The target is liver fatty acid binding protein 1-A.

Target sequence: MAFTGKYQLESHENFEAFMKAVGVPDDEVEKGKDIKSISEIHQDGKDFKVTVTAGTKVILYSFTVGEECELETFTGDRAKTVVQMDGNKLTAFVKGIESVTELDGDTISNTLSFNGIVYKRISRRIS

Starting minibinder sequence: ESSQERVARIFKRHLREVEARGEKMTADTFREFFDILRREGTEDDIYYVLVFFGENGILAEYLQ

Co-folded model of the target and the binder:
């Protein structure tokens, strides 16, 4: 229930370094930093459904805290993970990436860590 | 064929070619994939990849 809401991406930290490290060409990194995604979270107890919308593109996640789930990669493959929750903090490891999501009032932060590169997203509740 | 299906198809083919060369997916070989995607895909396909990376970072697992 605490996470339930609609959130709009307001800022990010280290996006450029992260995308460049992955191999994204500089001109596309520049385009990507202006993408304004909206995350809609529906929480019912331990059950989560998340819809991320950016323009015409939609990414869907669903999981139950503490239970193994399968998340679809962009190749259509399935990655297994277990999302843990401690208060207003969600933690998961997916394919070597650590994801930490924290809710603080009307602000959600999401931090992705891989090979010493840390990328942080900050979103604000809009409904 | 959706952007997701096209991106997946092109990436899987490229990954197999990189592996067949005895190489690992790196930033350089991912740049090759991006060049292929620009030639064979659409601007929507590129936008999809950027959105996906921004949300998940999952491709980073393939990088050495």

Every structure and every shift in binding described here is predicted, not measured.

Candidate 1 is p.Leu50Arg + p.Phe53Leu + p.Ala60Ile. In binder helix 3, Leu50 touches target Glu28, and Phe53 target Met19, Val22, Val24 and Phe74; loop residue Ala60 meets target Ile97 and Phe114. How should binding compare with the start, the initial working design?

Result: Likely greatly impaired, with no reliable placement on the target. Arginine may fit poorly where leucine packed, but the three effects cannot be separated.

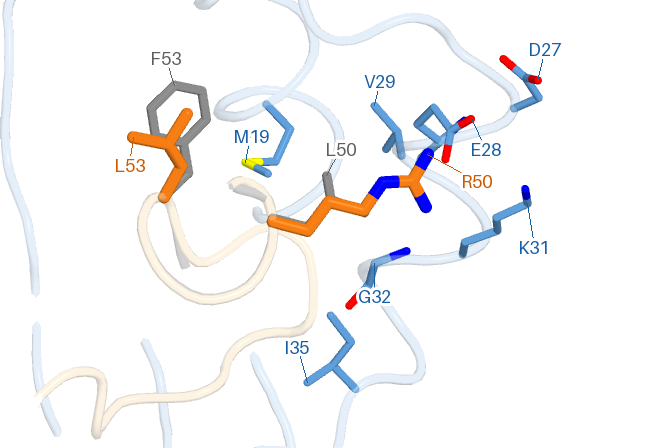
Changes p.Leu50Arg + p.Phe53Leu overlaid on the earlier pose near target Met19 and Glu28, with old side chains gray, new ones orange and target residues blue. In every panel, a dashed line is a polar contact in that particular model; the text counts only contacts that most of the models share.

Candidate 2 is p.Tyr47Trp + p.Phe53Arg + p.Leu59Phe. In helix 3, Tyr47 lies against target Ile35, Ala54 and Lys57, and Phe53 covers its nonpolar patch; loop residue Leu59 touches target Phe74. Is predicted binding worse than the working design's?

Result: Yes, worse, and the pose is uncertain. Burying arginine's charge among nonpolar side chains is a plausible cost.

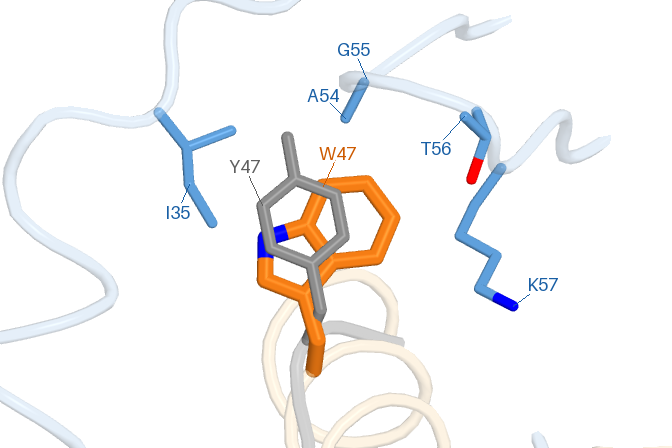
Change p.Tyr47Trp near target Ile35, Ala54 and Lys57.

Candidate 3, p.Phe53Leu + p.Leu59Phe, replaces two binder residues that share target Phe74. Is the expected effect on affinity enhancing, neutral or detrimental?

Result: Enhancing, and both changes are kept. Leu53 retains target Met19 and Phe74, while Phe59 reaches target Phe18, Val22 and Ile97. Moving the ring from helix to loop may fill this hydrophobic space better.

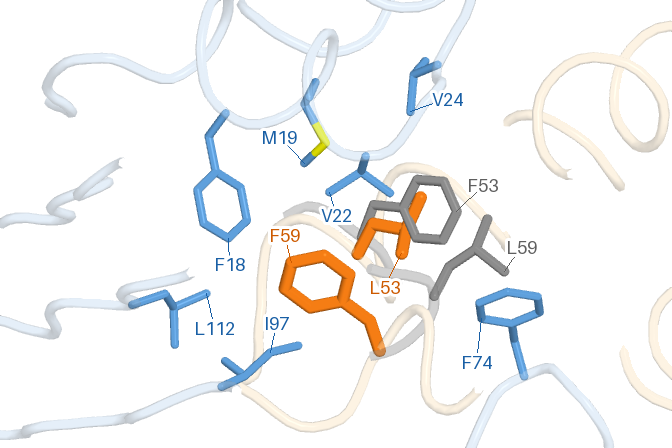
Changes p.Phe53Leu + p.Leu59Phe among target Phe18, Met19, Val22 and Phe74.

Candidate 4 is p.Phe30Leu + p.Tyr47Trp + p.Leu53Phe. Phe30, in helix 2, touches target Val22, Gly23 and Phe74; Tyr47 and Leu53 sit as described. Is this modelled as a worse binder than the working design?

Result: Yes, far worse, without a dependable pose. Tryptophan may be too bulky at 47, and restoring Phe53 could crowd the binder's Phe59.

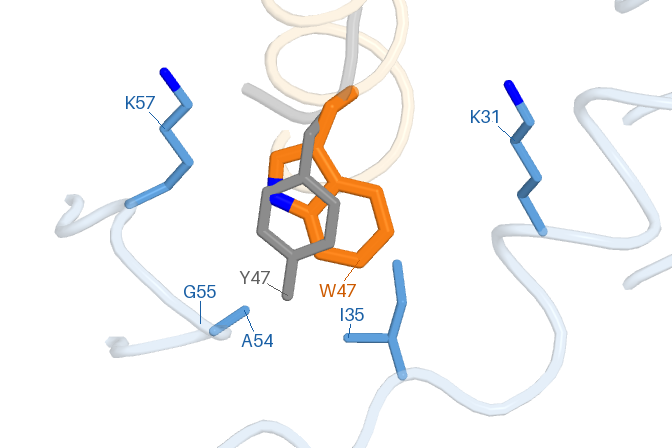
Change p.Tyr47Trp beside target Lys31, Ile35 and Lys57.

Candidate 5 is p.Arg38Phe + p.Phe52Ala + p.Tyr62Phe. Arg38, in helix 2, forms salt bridges with target Asp27 and Glu28. Phe52, in helix 3, rests on target Ile59, Glu72, Thr73 and Phe74, and loop residue Tyr62 hydrogen-bonds to target Asp77. What binding outcome is expected?

Result: Likely severely impaired, with no trustworthy pose. Removing a charge, a large packing surface and a hydroxyl together probably costs too much.

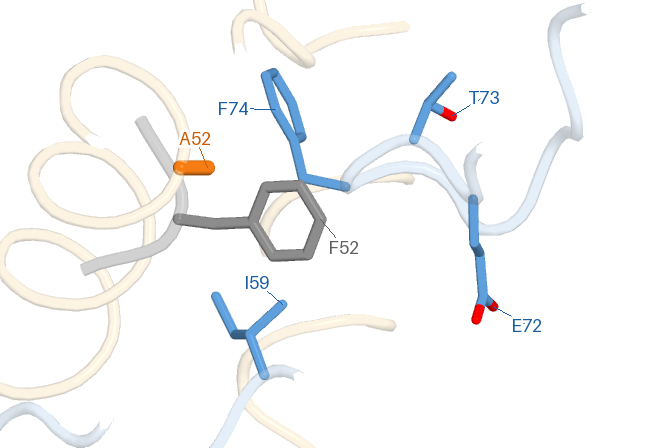
Change p.Phe52Ala near target Ile59, Thr73 and Phe74.

Candidate 6 is p.Asp44Ile + p.Asn56Asp + p.Phe59Pro. In helix 3, Asp44 touches target Lys57 and Asn56 hydrogen-bonds to target Tyr61; Phe59 meets target Phe18, Val22 and Ile97. Is this variant predicted to bind worse?

Result: Yes, much worse, and its placement is unresolved. Proline may distort the loop while giving up aromatic packing, and the altered charges could contribute.

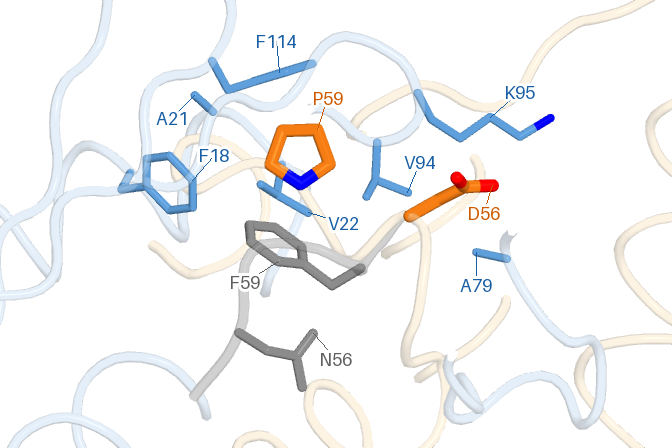
Changes p.Asn56Asp + p.Phe59Pro overlaid on the earlier pose near target Phe18, Val22 and Val94.

Candidate 7 is p.Phe34His + p.Leu50Arg + p.Leu53Phe. Phe34, in helix 2, covers target Val24, Pro25 and Glu28; Leu50 shares that glutamate, and Leu53 touches target Met19 and Phe74. How would you classify the computed effect on affinity?

Result: Strongly detrimental, with no settled pose. As in candidate 1, a nearby target glutamate does not rescue a design with Arg50, suggesting that this position needs nonpolar packing.

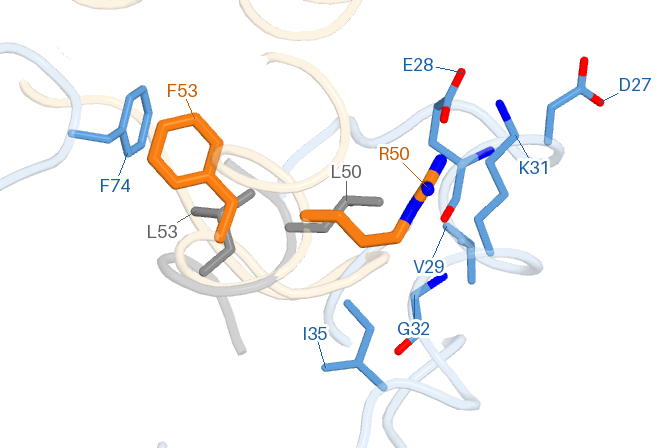
Changes p.Leu50Arg + p.Leu53Phe overlaid on the earlier pose near target Glu28, Lys31 and Phe74.

Candidate 8 is p.Phe52Trp + p.Ile58Ala. Phe52 lies on target Ile59 and Glu72 through Phe74, and loop residue Ile58 on target Leu71, Thr73 and Val94. Is weaker binding expected?

Result: No, about the same, so the working design stands. Trp52 preserves most of the old ring's contacts, while Ala58 only grazes target Ile97. Either both changes are tolerated or they offset each other.

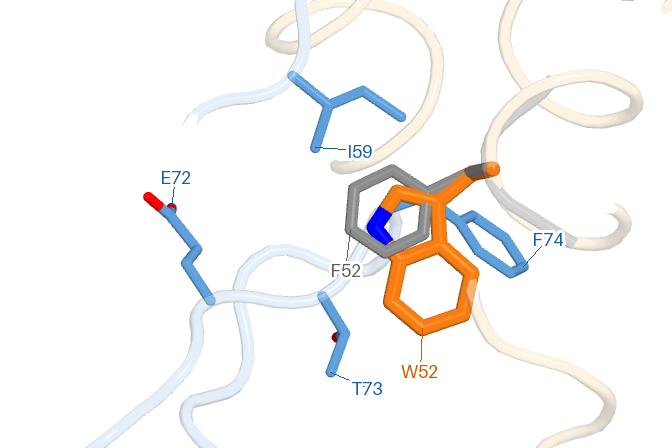
Change p.Phe52Trp against target Ile59, Thr73 and Phe74.

Candidate 9 is p.Phe34Trp + p.Asn56Lys. Phe34 covers target Val24, Pro25 and Glu28, and Asn56 bonds to target Tyr61. How should binding compare with the working design's?

Result: Predicted to be comparable, and neither change is kept. Trp34 covers the same residues, so either ring seems adequate. Lys56 trades the hydrogen bond for contact with target Leu71.

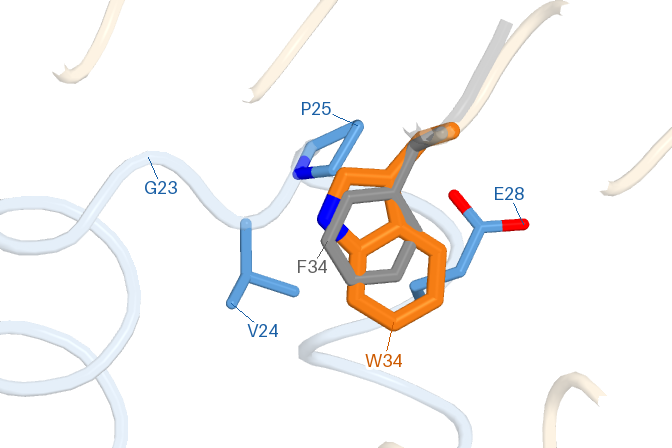
Change p.Phe34Trp over target Val24, Pro25 and Glu28.

Candidate 10, p.Lys12Tyr, replaces a helix 1 lysine that only brushes target Thr75 and Asp77. Is the variant worse in modelled binding?

Result: No, it is comparable and is not adopted. Tyr12 hydrogen-bonds to both target residues, but such bonds may do little more than replace bonds to water.

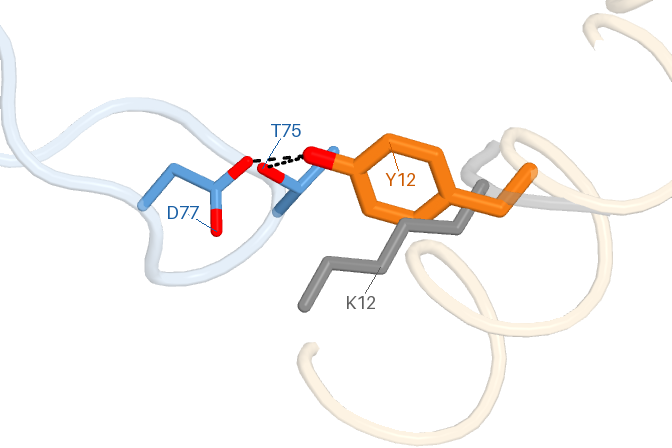
Change p.Lys12Tyr beside target Thr75 and Asp77.

Candidate 11, p.Tyr47Thr, replaces the ring lying against target Ile35, Ala54 and Lys57. Is the predicted effect enhancing, neutral or detrimental?

Result: Detrimental. Thr47 scarcely reaches target Ile35 and Lys57. A short, branched side chain apparently cannot span the surface that tyrosine covers.

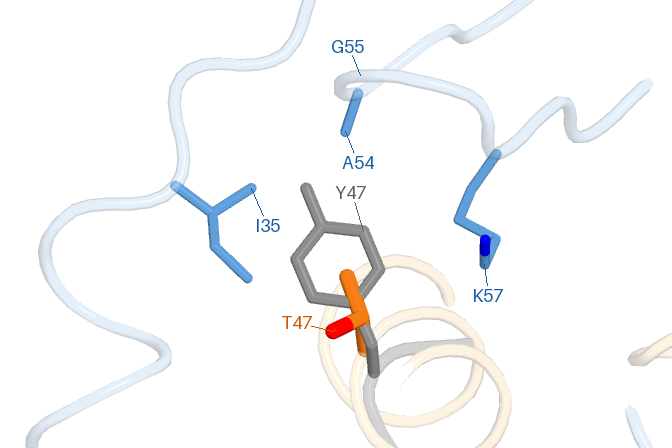
Change p.Tyr47Thr near target Ile35, Ala54 and Lys57.

Candidate 12, p.Phe34Ala + p.Arg38Lys + p.Leu50Pro, alters three binder residues that all touch target Glu28. Is this expected to be a worse binder?

Result: Yes, far worse, with no credible pose. Proline lacks the backbone amide hydrogen a helix uses and probably disrupts helix 3, while alanine gives up Phe34's broad surface.

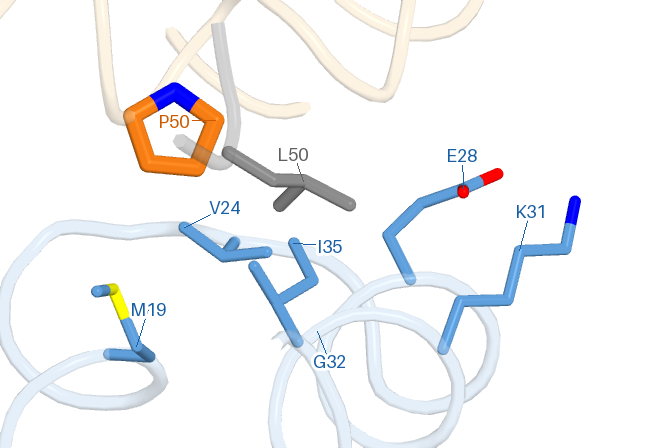
Change p.Leu50Pro overlaid on the earlier pose near target Glu28, Lys31 and Ile35.

Candidate 13, p.Arg31His, replaces a helix 2 residue resting on target Pro25. What is the expected binding outcome?

Result: Likely improved, and His31 joins the working design. It touches the same proline, so the contacts do not explain the gain.

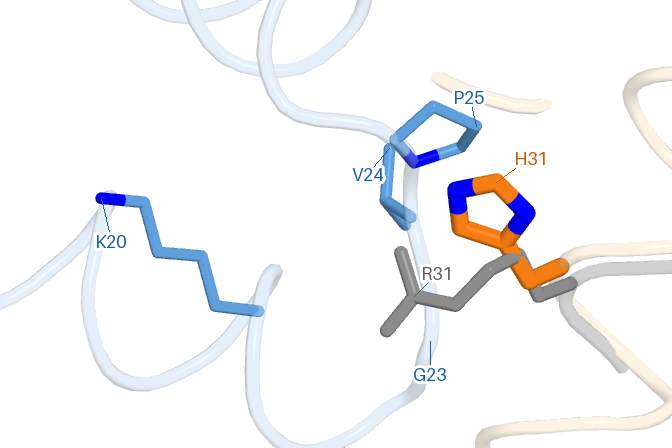
Change p.Arg31His beside target Gly23 and Pro25.

Candidate 14, p.Leu63Pro, alters a loop residue touching target Phe114. Is computed binding worse than the working design's?

Result: No, they are comparable, and leucine stays. Pro63 touches target Val22 and Phe114. A loop near the chain's end can probably accommodate proline's constrained backbone.

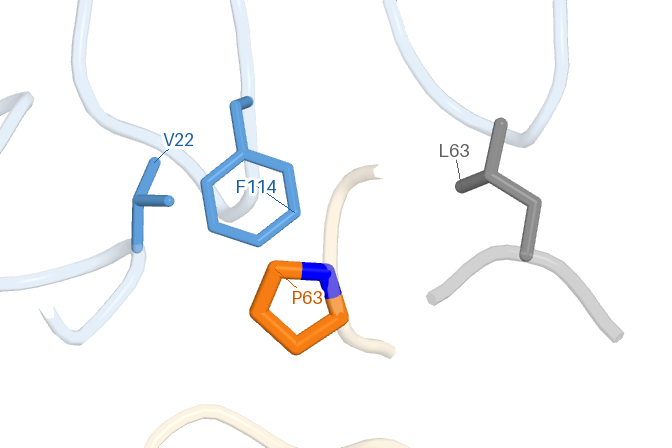
Change p.Leu63Pro near target Val22 and Phe114, with the old binder overlaid on the new pose.

Candidate 15 is p.Ala20Glu + p.His31Arg + p.Asn56Lys. Ala20, in helix 1, makes no lasting target contact; His31 touches target Pro25, and Asn56 bonds to target Tyr61. How would you classify the modelled effect?

Result: Detrimental. Glu20 gains no steady partner, Arg31 keeps the proline contact, and Lys56 touches target Tyr61 and bonds to target Glu72's backbone. Undoing candidate 13 plausibly contributes to the loss.

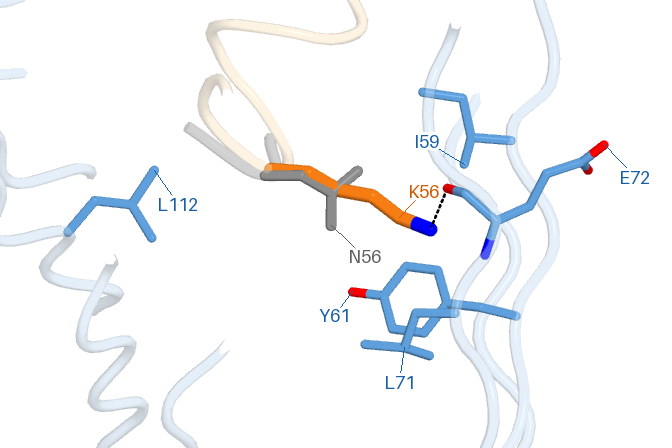
Change p.Asn56Lys near target Tyr61 and Glu72.

Candidate 16 is p.Phe52Arg + p.Asn56Thr + p.Ile58Ala. Phe52 covers target Ile59 and Glu72 through Phe74, Asn56 bonds to target Tyr61, and Ile58 now only skims target Lys95 and Ile97. Is this predicted to be a worse binder?

Result: No, a better one, and all three changes carry forward. Arg52 lies against target Ile59 and Phe74, Thr56 against target Tyr61, and Ala58 against target Phe74. Arginine's long chain may supply packing that alanine at 52 cannot, though no single change earns the credit.

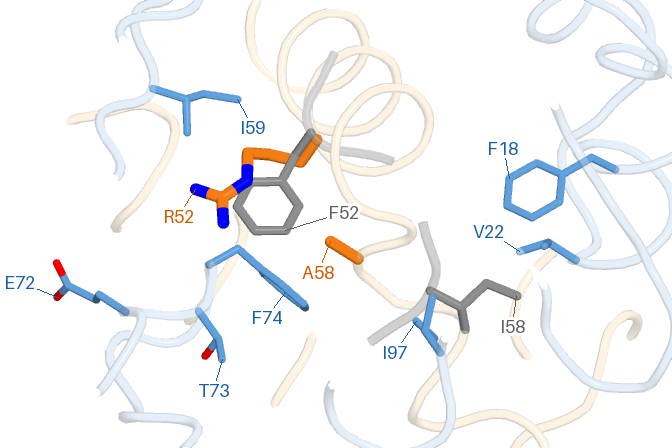
Changes p.Phe52Arg + p.Ile58Ala near target Ile59, Phe74 and Ile97.

Candidate 17 is p.Lys12Tyr + p.Phe30Val + p.Arg52Trp. Lys12 now bonds to target Thr75's backbone, Phe30 touches target Val22 and Gly23, and Arg52 meets target Ile59 and Phe74. How is binding expected to respond?

Result: Likely improved, making this the working design. Tyr12 bonds to target Thr75 and Asp77, Val30 keeps both contacts, and Trp52 adds target Glu72 and Thr73. Broader coverage may help, but Tyr12 and Trp52 each appear in earlier neutral candidates, so context may matter.

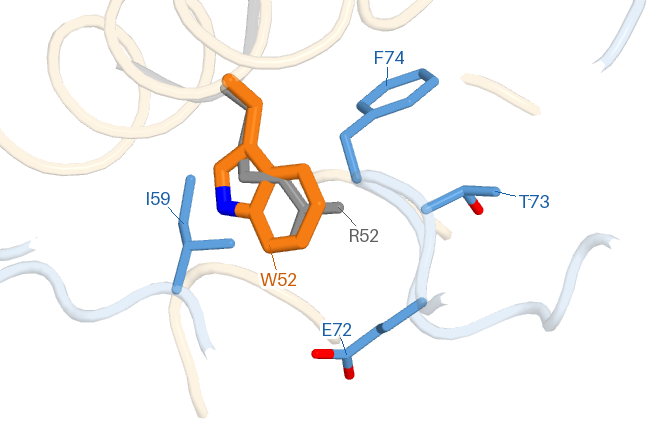
Change p.Arg52Trp against target Ile59, Glu72, Thr73 and Phe74.

Candidate 18 is p.Leu53Glu + p.Glu61Val + p.Gln64Arg. Leu53 now touches target Phe18; in the binder's loop, Glu61 meets target Lys95 and Gln64 grazes target Phe114 and Asn115. Is predicted binding worse?

Result: Yes, much worse, with no reliable pose. As in candidate 2, a charge at 53 probably suits the hydrophobic surroundings poorly.

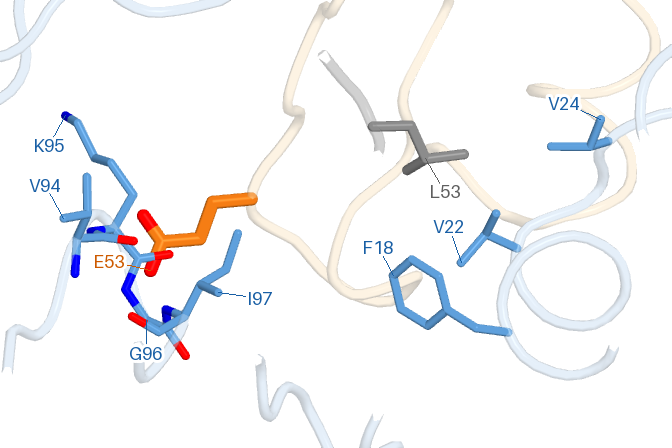
Change p.Leu53Glu overlaid on the earlier pose near target Phe18, Val22 and Ile97.

Candidate 19, p.Val51Met, replaces a helix 3 residue touching target Ile35 and Ala54. Is the expected effect enhancing, neutral or detrimental?

Result: Neutral, so valine stays. Met51 reaches target Val52 through Ala54 and Lys57 through Ile59 but leaves Ile35. The cost of ordering a flexible side chain may cancel its wider reach.

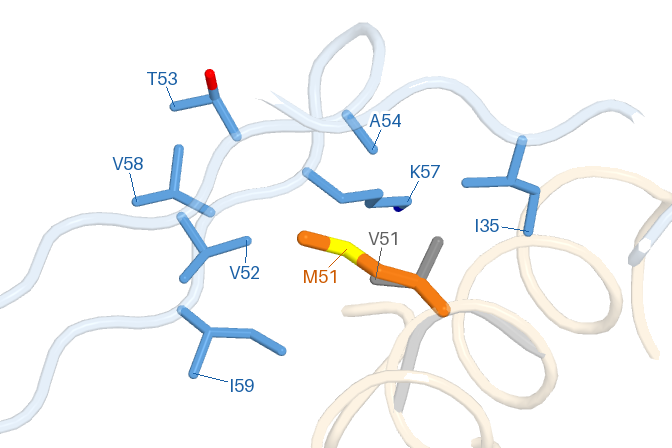
Change p.Val51Met among target Ile35, Val52, Ala54 and Ile59.

The best design is candidate 17, predicted to bind far better than the start, with a confidently modelled interface. It carries p.Lys12Tyr + p.Phe30Val + p.Arg31His + p.Phe52Trp + p.Phe53Leu + p.Asn56Thr + p.Ile58Ala + p.Leu59Phe.

Final sequence: ESSQERVARIFYRHLREVEARGEKMTADTVHEFFDILRREGTEDDIYYVLVWLGETGAFAEYLQ

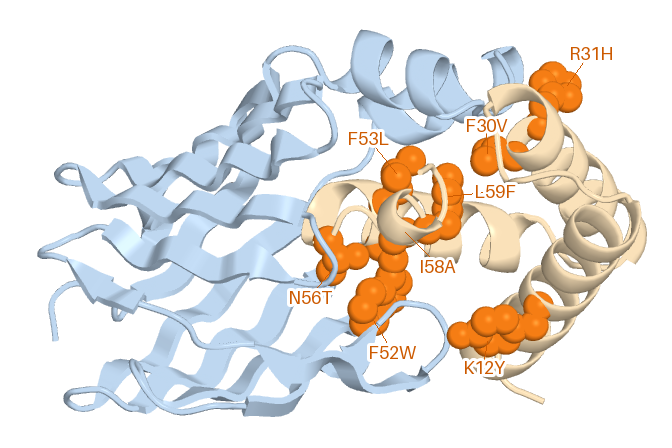
The final complex, with the target pale blue, the binder pale orange and side chains that differ from the start as orange spheres.

The predictions favor a largely hydrophobic interface built on binder helix 3 and the following loop: tyrosine at 47 against target Ile35, Ala54 and Lys57, leucine at 50, a large side chain at 52 over target Ile59 and Phe74, and Leu53 paired with Phe59 near target Phe18 and Val22. In helix 2, they favor histidine at 31 and a large aromatic ring at 34, both on target Pro25. Around this packing, binder Arg38, Asp44 and Glu55 form modelled salt bridges with target Glu28, Lys57 and Arg121, respectively.

Of these preferences, only those at 31 and 47 rest on single changes. The predictions disfavor shortening Tyr47 to threonine and, judging from combined changes, tryptophan at 47, charge at 50 or 53, alanine at 34 or 52, and proline at 50 or 59.